Mutating a minibinder against a Spirosoma immunity protein

The target is the Immunity protein 35 domain-containing protein from Spirosoma.

Target sequence: MLTFESARELAQSYIHKMNENHVDYDPVYLSYLRRNDPTYTQVKTTLVLTDSQEESFGWIFFYNSKEFLETGNLSYALGGNSPIIINKQTGELWETGTAHPVEYYIEKYKAKIKTV

Starting binder sequence: MSEESKDDFRERMAEKGLPVPDPRGQVKIRLILKTKEDFEDFRKFLEEQKEKLLKVVEDEELREYIEDSYKEIFGAAERAEEEAERLLKKRRRR

Predicted complex (target, then binder):
């Protein structure tokens, strides 16, 4: 069974991989921004873990941009950054999504692990 | 449909000026948009773009993929609006 610190290390590892392959945009969102400002240029950010939430199965880890956390500048803050689930029994990492609130993904994950 | 086929489809549509969201990646929206009006305009844009795609794509599997992909970015916009409201409310307390 994982400790919180071990689970956080797994989440940090995953965040590090995202930063290595980091793309700061969704092509549709970028298209929208350039509709209003054709000269708009993407700004790179660095992802870091922020808050966590404990659940019966383990933890949910949230993240945001380092630039926002260090400067307080809202334009660096991210929305729609789906959190990461870490299972404390297995160490499984499960990505959530943005189509639904986080509560939906919590219940979906609980249902998933019951069928095993 | 394979991930490579989905990548190819998105690339082809983007070349035609009809970008398709990538639902595999976490859809991240920097909070350039802040107000309810900003997000309403963005949602209107999203609906228009999705409808343009659906008018030119007849394959049912691809149409479902388009719907699923846009569901993710519509949700991301809603999450981003909630976060913007939370952060702006937090600042007003000071």
């Amino acid at each position: 069974m994982l400790t919180f610190e071990s689970a956080r290390e797994l989440a940090q590892s995953y965040i590090h991989k995202m930063n290595e392959n980091h793309v700061d945009y969704d092509p549709v969102y970028l298209s929208y921004l350039r509709r209003n400002d054709p000269t708009y240029t993407q700004v790179k950010t660095t992802l870091v873990l922020t808050d966590s939430q404990e659940e019966s199965f383990g933890w949910i880890f949230f993240y945001n941009s380092k630039e926002f956390l260090e400067t307080g500048n809202l334009s660096y803050a991210l929305g729609g950054n789906s959190p990461i689930i870490i299972n404390k029994q297995t160490g499984e990492l499960w990505e959530t999504g943005t189509a639904h609130p986080v509560e939906y993904y919590i219940e979906k994950y609980k249902a998933k692990i019951k069928t095993v | 449909m394979s991930e490579e086929s989905k990548d190819d489809f998105r690339e082809r549509m983007a070349e035609k000026g009809l970008p398709v969201p990538d639902p595999r990646g976490q859809v991240k929206i920097r909070l350039i948009l802040k107000t309810k009006e900003d997000f309403e305009d963005f949602r209107k844009f999203l609906e228009e773009q999705k409808e343009k795609l659906l008018k030119v794509v007849e394959d049912e599997e691809l149409r479902e993929y388009i719907e699923d992909s846009y569901k993710e970015i519509f949700g991301a916009a809603e999450r981003a609006e909630e976060e913007a409201e939370r952060l702006l409310k937090k600042r007003r307390r000071r």

Every structure and binding effect here comes from computation rather than measurement.

Does changing binder loop residue Pro21 to Glu, along with Phe45 to Met in helix 2, make the binder less effective? Yes, far less effective, by prediction. Pro21 originally rests against target Val28, and Phe45 against target Ser31, Tyr32 and Arg35. The variant cannot be placed reliably on the target, so there are no new contacts to explain the loss. The starting design remains the incumbent, the best so far.

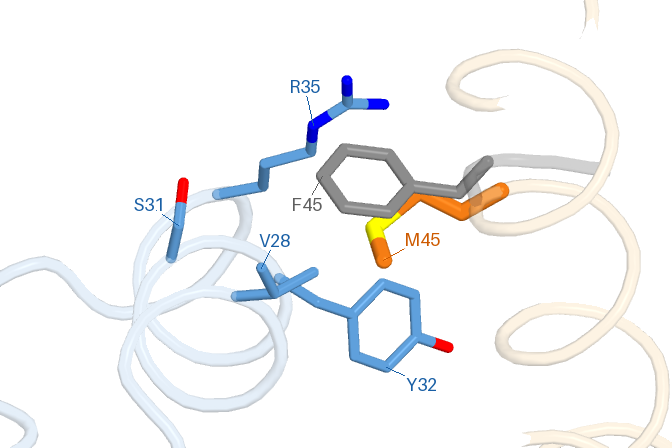
Phe45 to Met beside target Val28, Ser31, Tyr32 and Arg35, with the old side chain gray, the new one orange and target residues blue. These views use one predicted model apiece and draw its polar contacts as dashes; the text goes by what most predictions agree on, which may be fewer bonds.

Is binding diminished in the binder's Gln26 to Met variant? No, it is predicted to be undiminished. This loop residue trades contact with target Met18 for target Val23, apparently an even exchange of nonpolar partners. The incumbent stays.

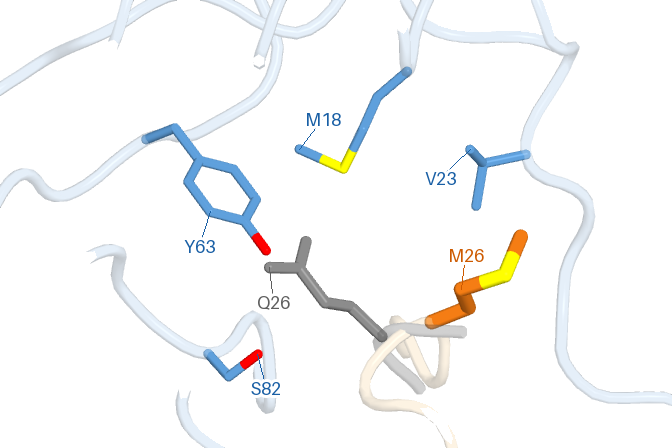
Gln26 to Met, with target Met18, Val23, Tyr63 and Ser82.

With binder Gln26 to Lys, is binding tightened or loosened? Tightened, by the look of the model. Lysine keeps the contact with target Met18 and adds a salt bridge to Glu95 on a target strand. Neither glutamine nor methionine is charged, so this pairing probably explains the gain. Lys26 joins the incumbent.

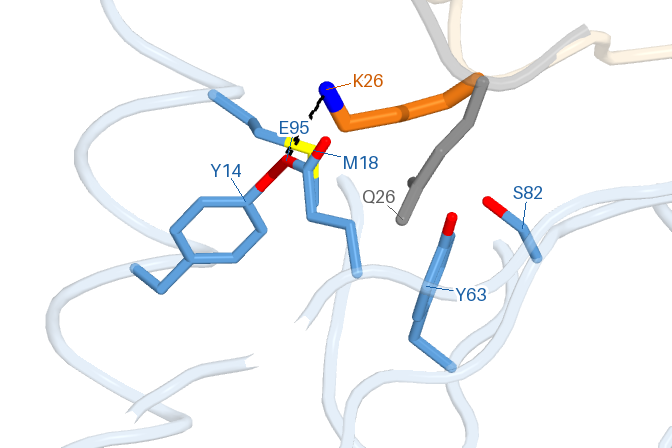
Gln26 to Lys, with target Tyr14, Met18 and Glu95.

Does Ile29 to Asp, in the binder's loop, reduce binding? Yes, predicted binding falls sharply. Aspartate retains the contact with target Tyr29 and the backbone hydrogen bond to target Gly79, and also meets target Tyr25. The likely cost is shielding a charge from water where a hydrophobic side chain once sat. The mutation is dropped.

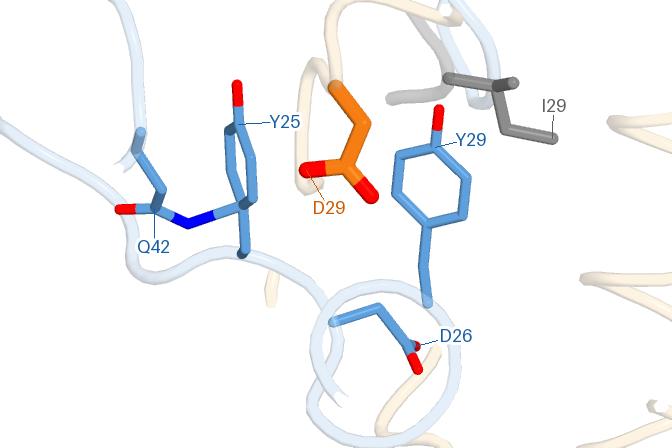
Ile29 to Asp, with the old binder laid onto the new pose near target Tyr25, Asp26 and Tyr29.

Does Leu31 to Ser, in the same loop, make a better or a worse binder? A worse one, the prediction says. Leucine lies against target Ala77, and their backbones share a hydrogen bond. Serine loses both interactions and only grazes target Leu74 and Ser75, suggesting that leucine's bulk helps seat the loop. Leu31 stays.

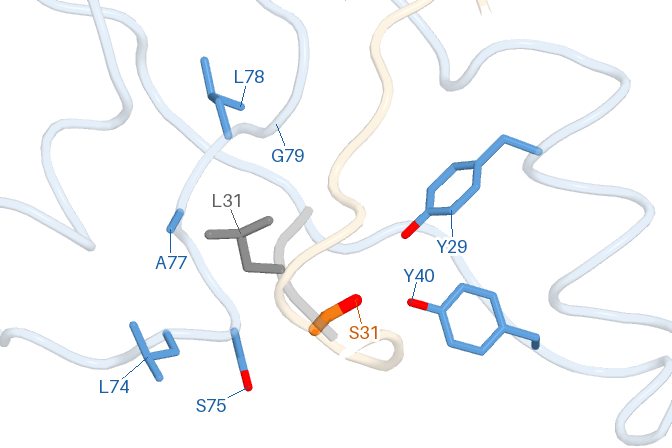
Leu31 to Ser, with target Leu74, Ser75 and Ala77.

Consider Arg30 to Pro in the binder's loop, with Glu83 to Lys in helix 3. Does the pair raise, lower or preserve binding? It raises predicted binding. Proline gives up arginine's hydrogen bonds to target Tyr25 and Ser75 but nestles against target Tyr25, Tyr29 and Leu78, and may stiffen the loop. Where Glu83 hardly reaches target Leu78, Lys83 hydrogen-bonds to that residue's backbone and touches target Gly79. This round cannot divide the credit, and both mutations enter the incumbent.

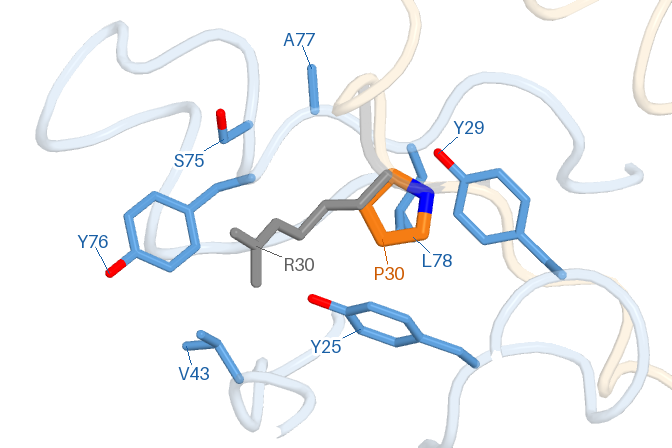
Arg30 to Pro, with target Tyr25, Tyr29, Ser75 and Leu78.

Do the loop mutations Ile29 to Val and Leu31 to Ala render the binder less effective? Yes, less effective in the model. Both residues become smaller and keep only glancing contacts, losing their backbone hydrogen bonds to target Gly79 and Ala77, respectively. Being nonpolar seems insufficient without enough bulk, though either mutation could be responsible. Neither is kept.

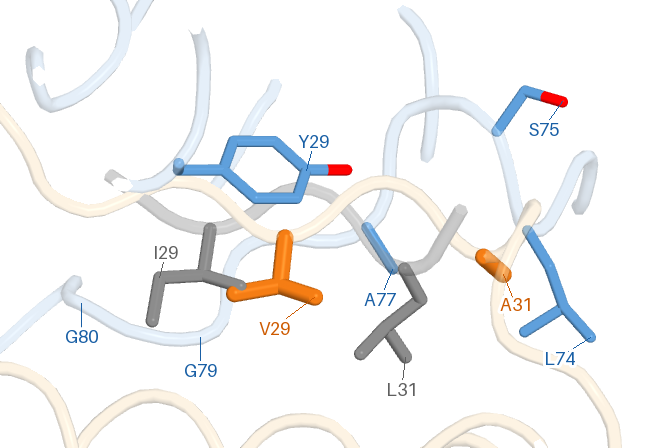
Ile29 to Val and Leu31 to Ala, with target Tyr29, Leu74, Ala77 and Gly79.

Is binding diminished on changing binder loop residue Asp22 to Leu? No, it is predicted to be enhanced. The backbone hydrogen bond to target Asp26 and the contact with target Pro27 persist, and leucine now also leans on that aspartate. Removing a negative charge beside an acidic residue plausibly helps. Nearby, binder Arg24 gains contacts with target Glu95, Thr96 and Gly97. Leu22 is carried forward.

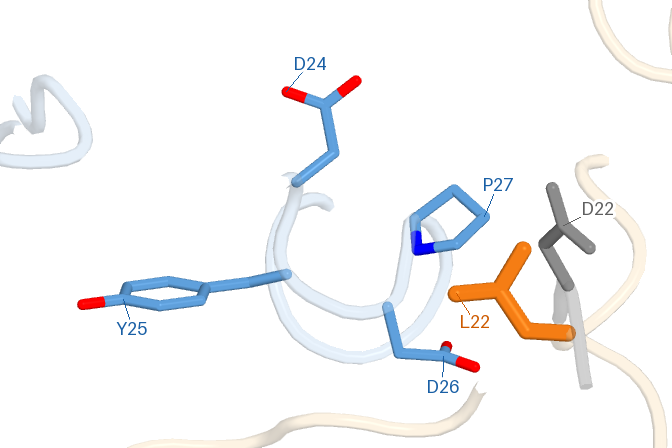
Asp22 to Leu, with target Asp24, Tyr25, Asp26 and Pro27.

With Pro19 to Trp in the binder's loop, is binding tightened or loosened? Seemingly neither, as modelled. Tryptophan keeps the contact with target Val28, leaves target Pro27 and hydrogen-bonds to target Ser31. The gain and loss may cancel, and the incumbent keeps Pro19.

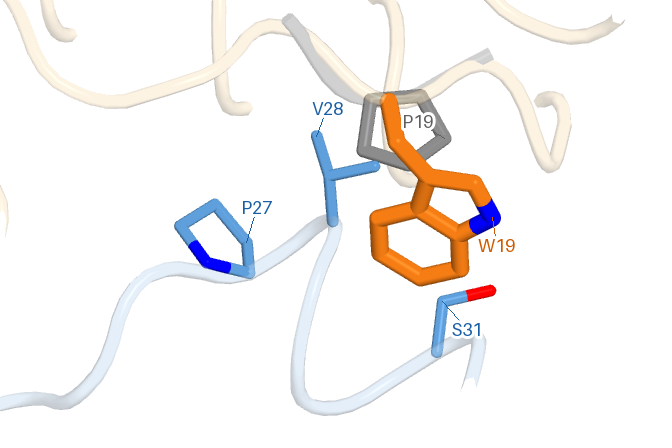
Pro19 to Trp, with target Pro27, Val28 and Ser31.

Does Leu88 to Ile, in the binder's helix 3, reduce binding? No, predicted binding holds. Leucine sits against target Leu74, whereas isoleucine only brushes it, so close packing here appears dispensable. The incumbent is unchanged.

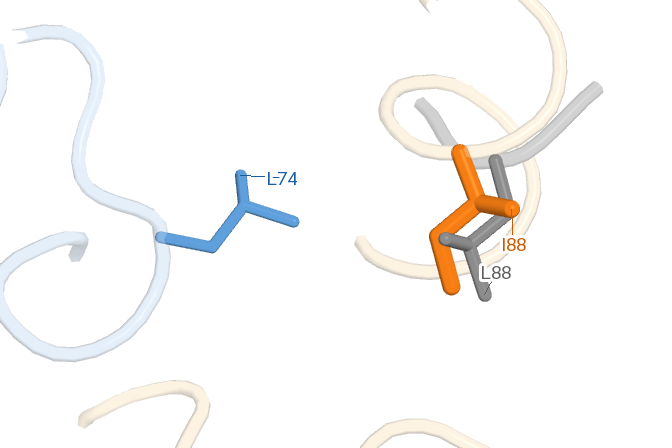
Leu88 to Ile, with target Leu74.

Do Pro21 to Ile in the loop and Leu88 to Phe in helix 3 make this a better or a worse binder? A far worse one, by prediction. Phe88 still meets target Leu74, but Ile21 contacts target Asp26 in place of Val28, and binder Lys26 loses its salt bridge. Both rounds that replace Pro21 fare badly, hinting that its ring shapes the loop, although neither tests it alone. The pair is discarded.

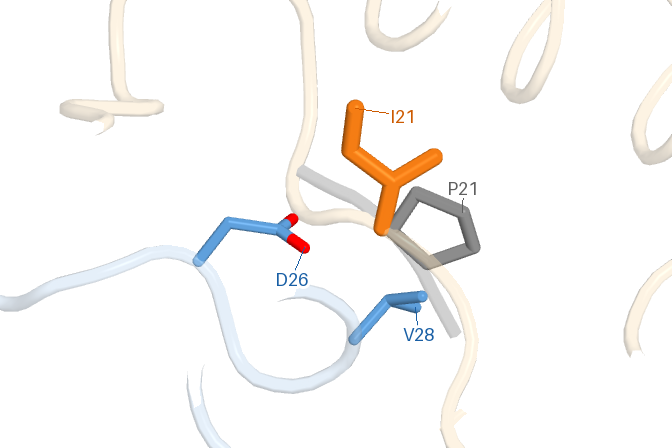
Pro21 to Ile, with target Asp26 and Val28.

Consider binder Pro30 to Arg together with Leu31 to Ala. Is binding raised, lowered or preserved? Lowered, in the computation. Arginine regains hydrogen bonds to target Tyr25 and Ser75, and alanine keeps the backbone bond to target Ala77. However, binder Ile32 and Leu33 lose their backbone hydrogen bonds to target Tyr29. Either mutation might unsettle this adjoining stretch of loop, and the incumbent stands.

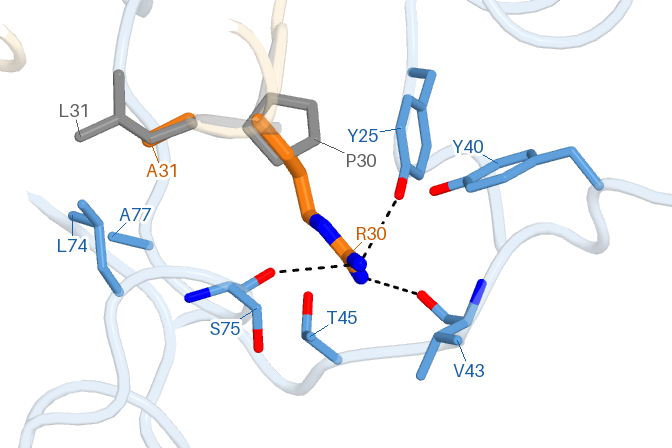
Pro30 to Arg and Leu31 to Ala, with target Tyr25, Val43, Ser75 and Ala77.

Does Ala80 to Tyr, in helix 3, leave the binder less effective? Yes, it is expected to bind far less well. Alanine fits closely against target Gly79. Tyrosine also reaches target Leu78, but binder Gly25 loses its backbone bond to target Thr96, and binder Lys28 parts from target Met18 and Leu47. The large ring probably disturbs the fit across the interface. Ala80 stays.

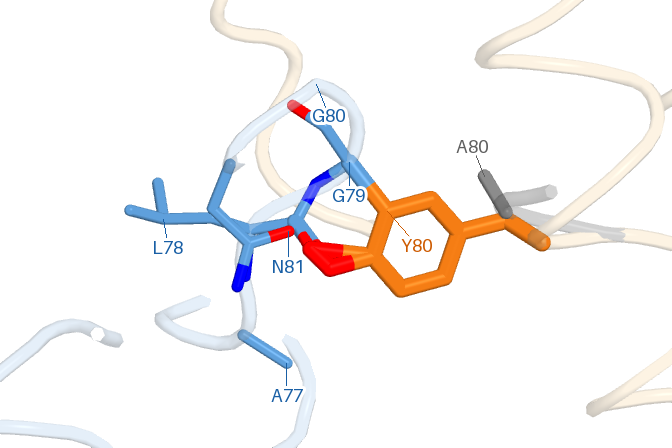
Ala80 to Tyr, with target Leu78, Gly79 and Gly80.

Is binding diminished by Arg79 to Lys in the same binder helix? No, computed binding is undiminished. Arginine hydrogen-bonds to the backbone of target Thr98 and touches target Pro101, while lysine touches target Thr98 and bonds to the backbone of target His100. Either long, positive side chain seems to serve. The incumbent retains Arg79.

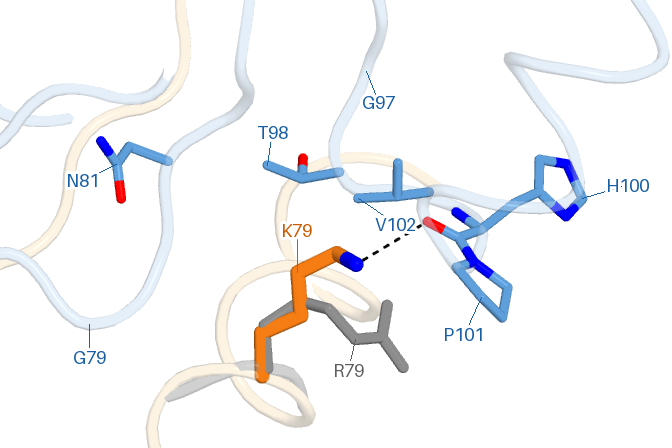
Arg79 to Lys, with target Thr98, His100 and Pro101.

With Asp41 to Asn in the binder's helix 2, does binding tighten or loosen? Neither, going by the prediction. Aspartate's hydrogen bond and packing with target Tyr32 dwindle to a faint touch, which suggests they contribute little. The mutation is not adopted.

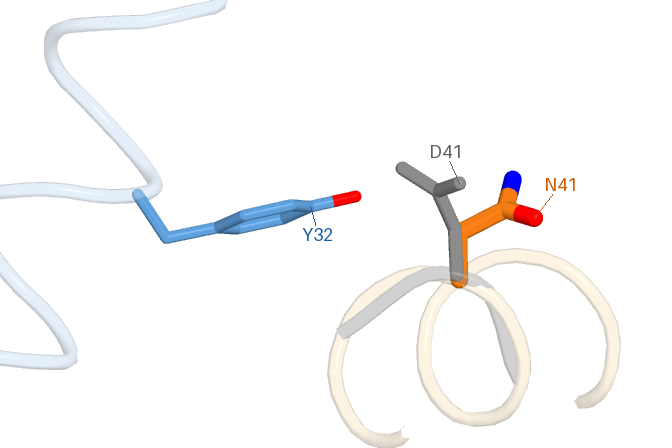
Asp41 to Asn, with target Tyr32.

Does Gly75 to Pro, in the binder's helix 3, reduce binding? Yes, it greatly reduces predicted binding. Glycine scarcely meets target Thr98 and Ala99. Proline presses on that alanine, while binder Ile29 loses its packing and backbone bond with target Gly80. Proline lacks the amide hydrogen that helical hydrogen bonding needs, so a distorted helix is a plausible cause. Gly75 stays.

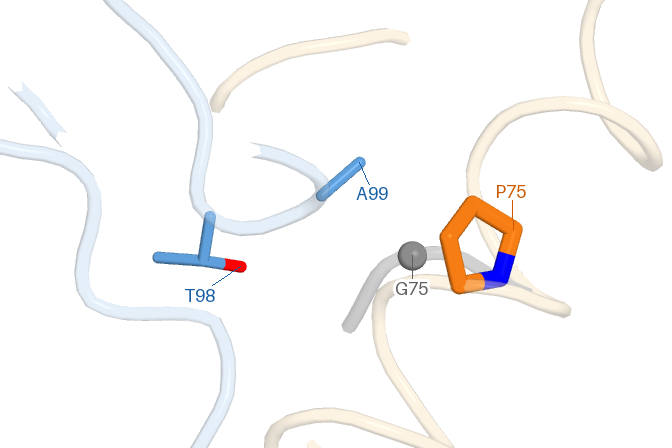
Gly75 to Pro, with target Thr98 and Ala99.

The best design overall carries Asp22 to Leu, Gln26 to Lys, Arg30 to Pro and Glu83 to Lys. It is predicted to bind far better than the starting design, with a confidently modelled interface.

Final binder sequence: MSEESKDDFRERMAEKGLPVPLPRGKVKIPLILKTKEDFEDFRKFLEEQKEKLLKVVEDEELREYIEDSYKEIFGAAERAEEKAERLLKKRRRR

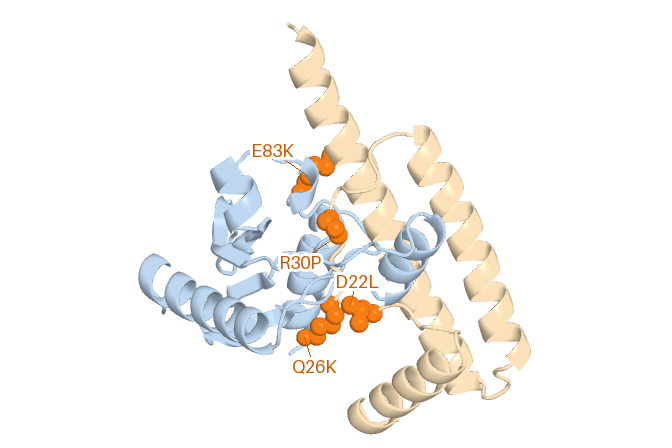
The whole final complex, with the target pale blue, the binder pale orange and side chains that differ from the start as orange spheres.

Against this target, the predictions favor a binder loop that combines backbone hydrogen bonds with hydrophobic packing. That means leucine at binder position 22 beside target Asp26, a positive charge at 26 facing target Glu95, and full-sized nonpolar residues at 29 and 31 along target Tyr29 and the target's Ala77 to Gly80 loop. Binder Pro30 and Lys83 are favored as a pair. Binder Pro21 and Phe45, which cover the target helix from Val28 to Arg35, look worth keeping, though neither is tested alone.

Binder positions 19, 41, 79 and 88 each tolerate the single mutation tried. The predictions argue against a negative charge at binder position 29, a small side chain at 31, proline at 75, and a bulky ring at 80, where helix 3 lies close to target Gly79.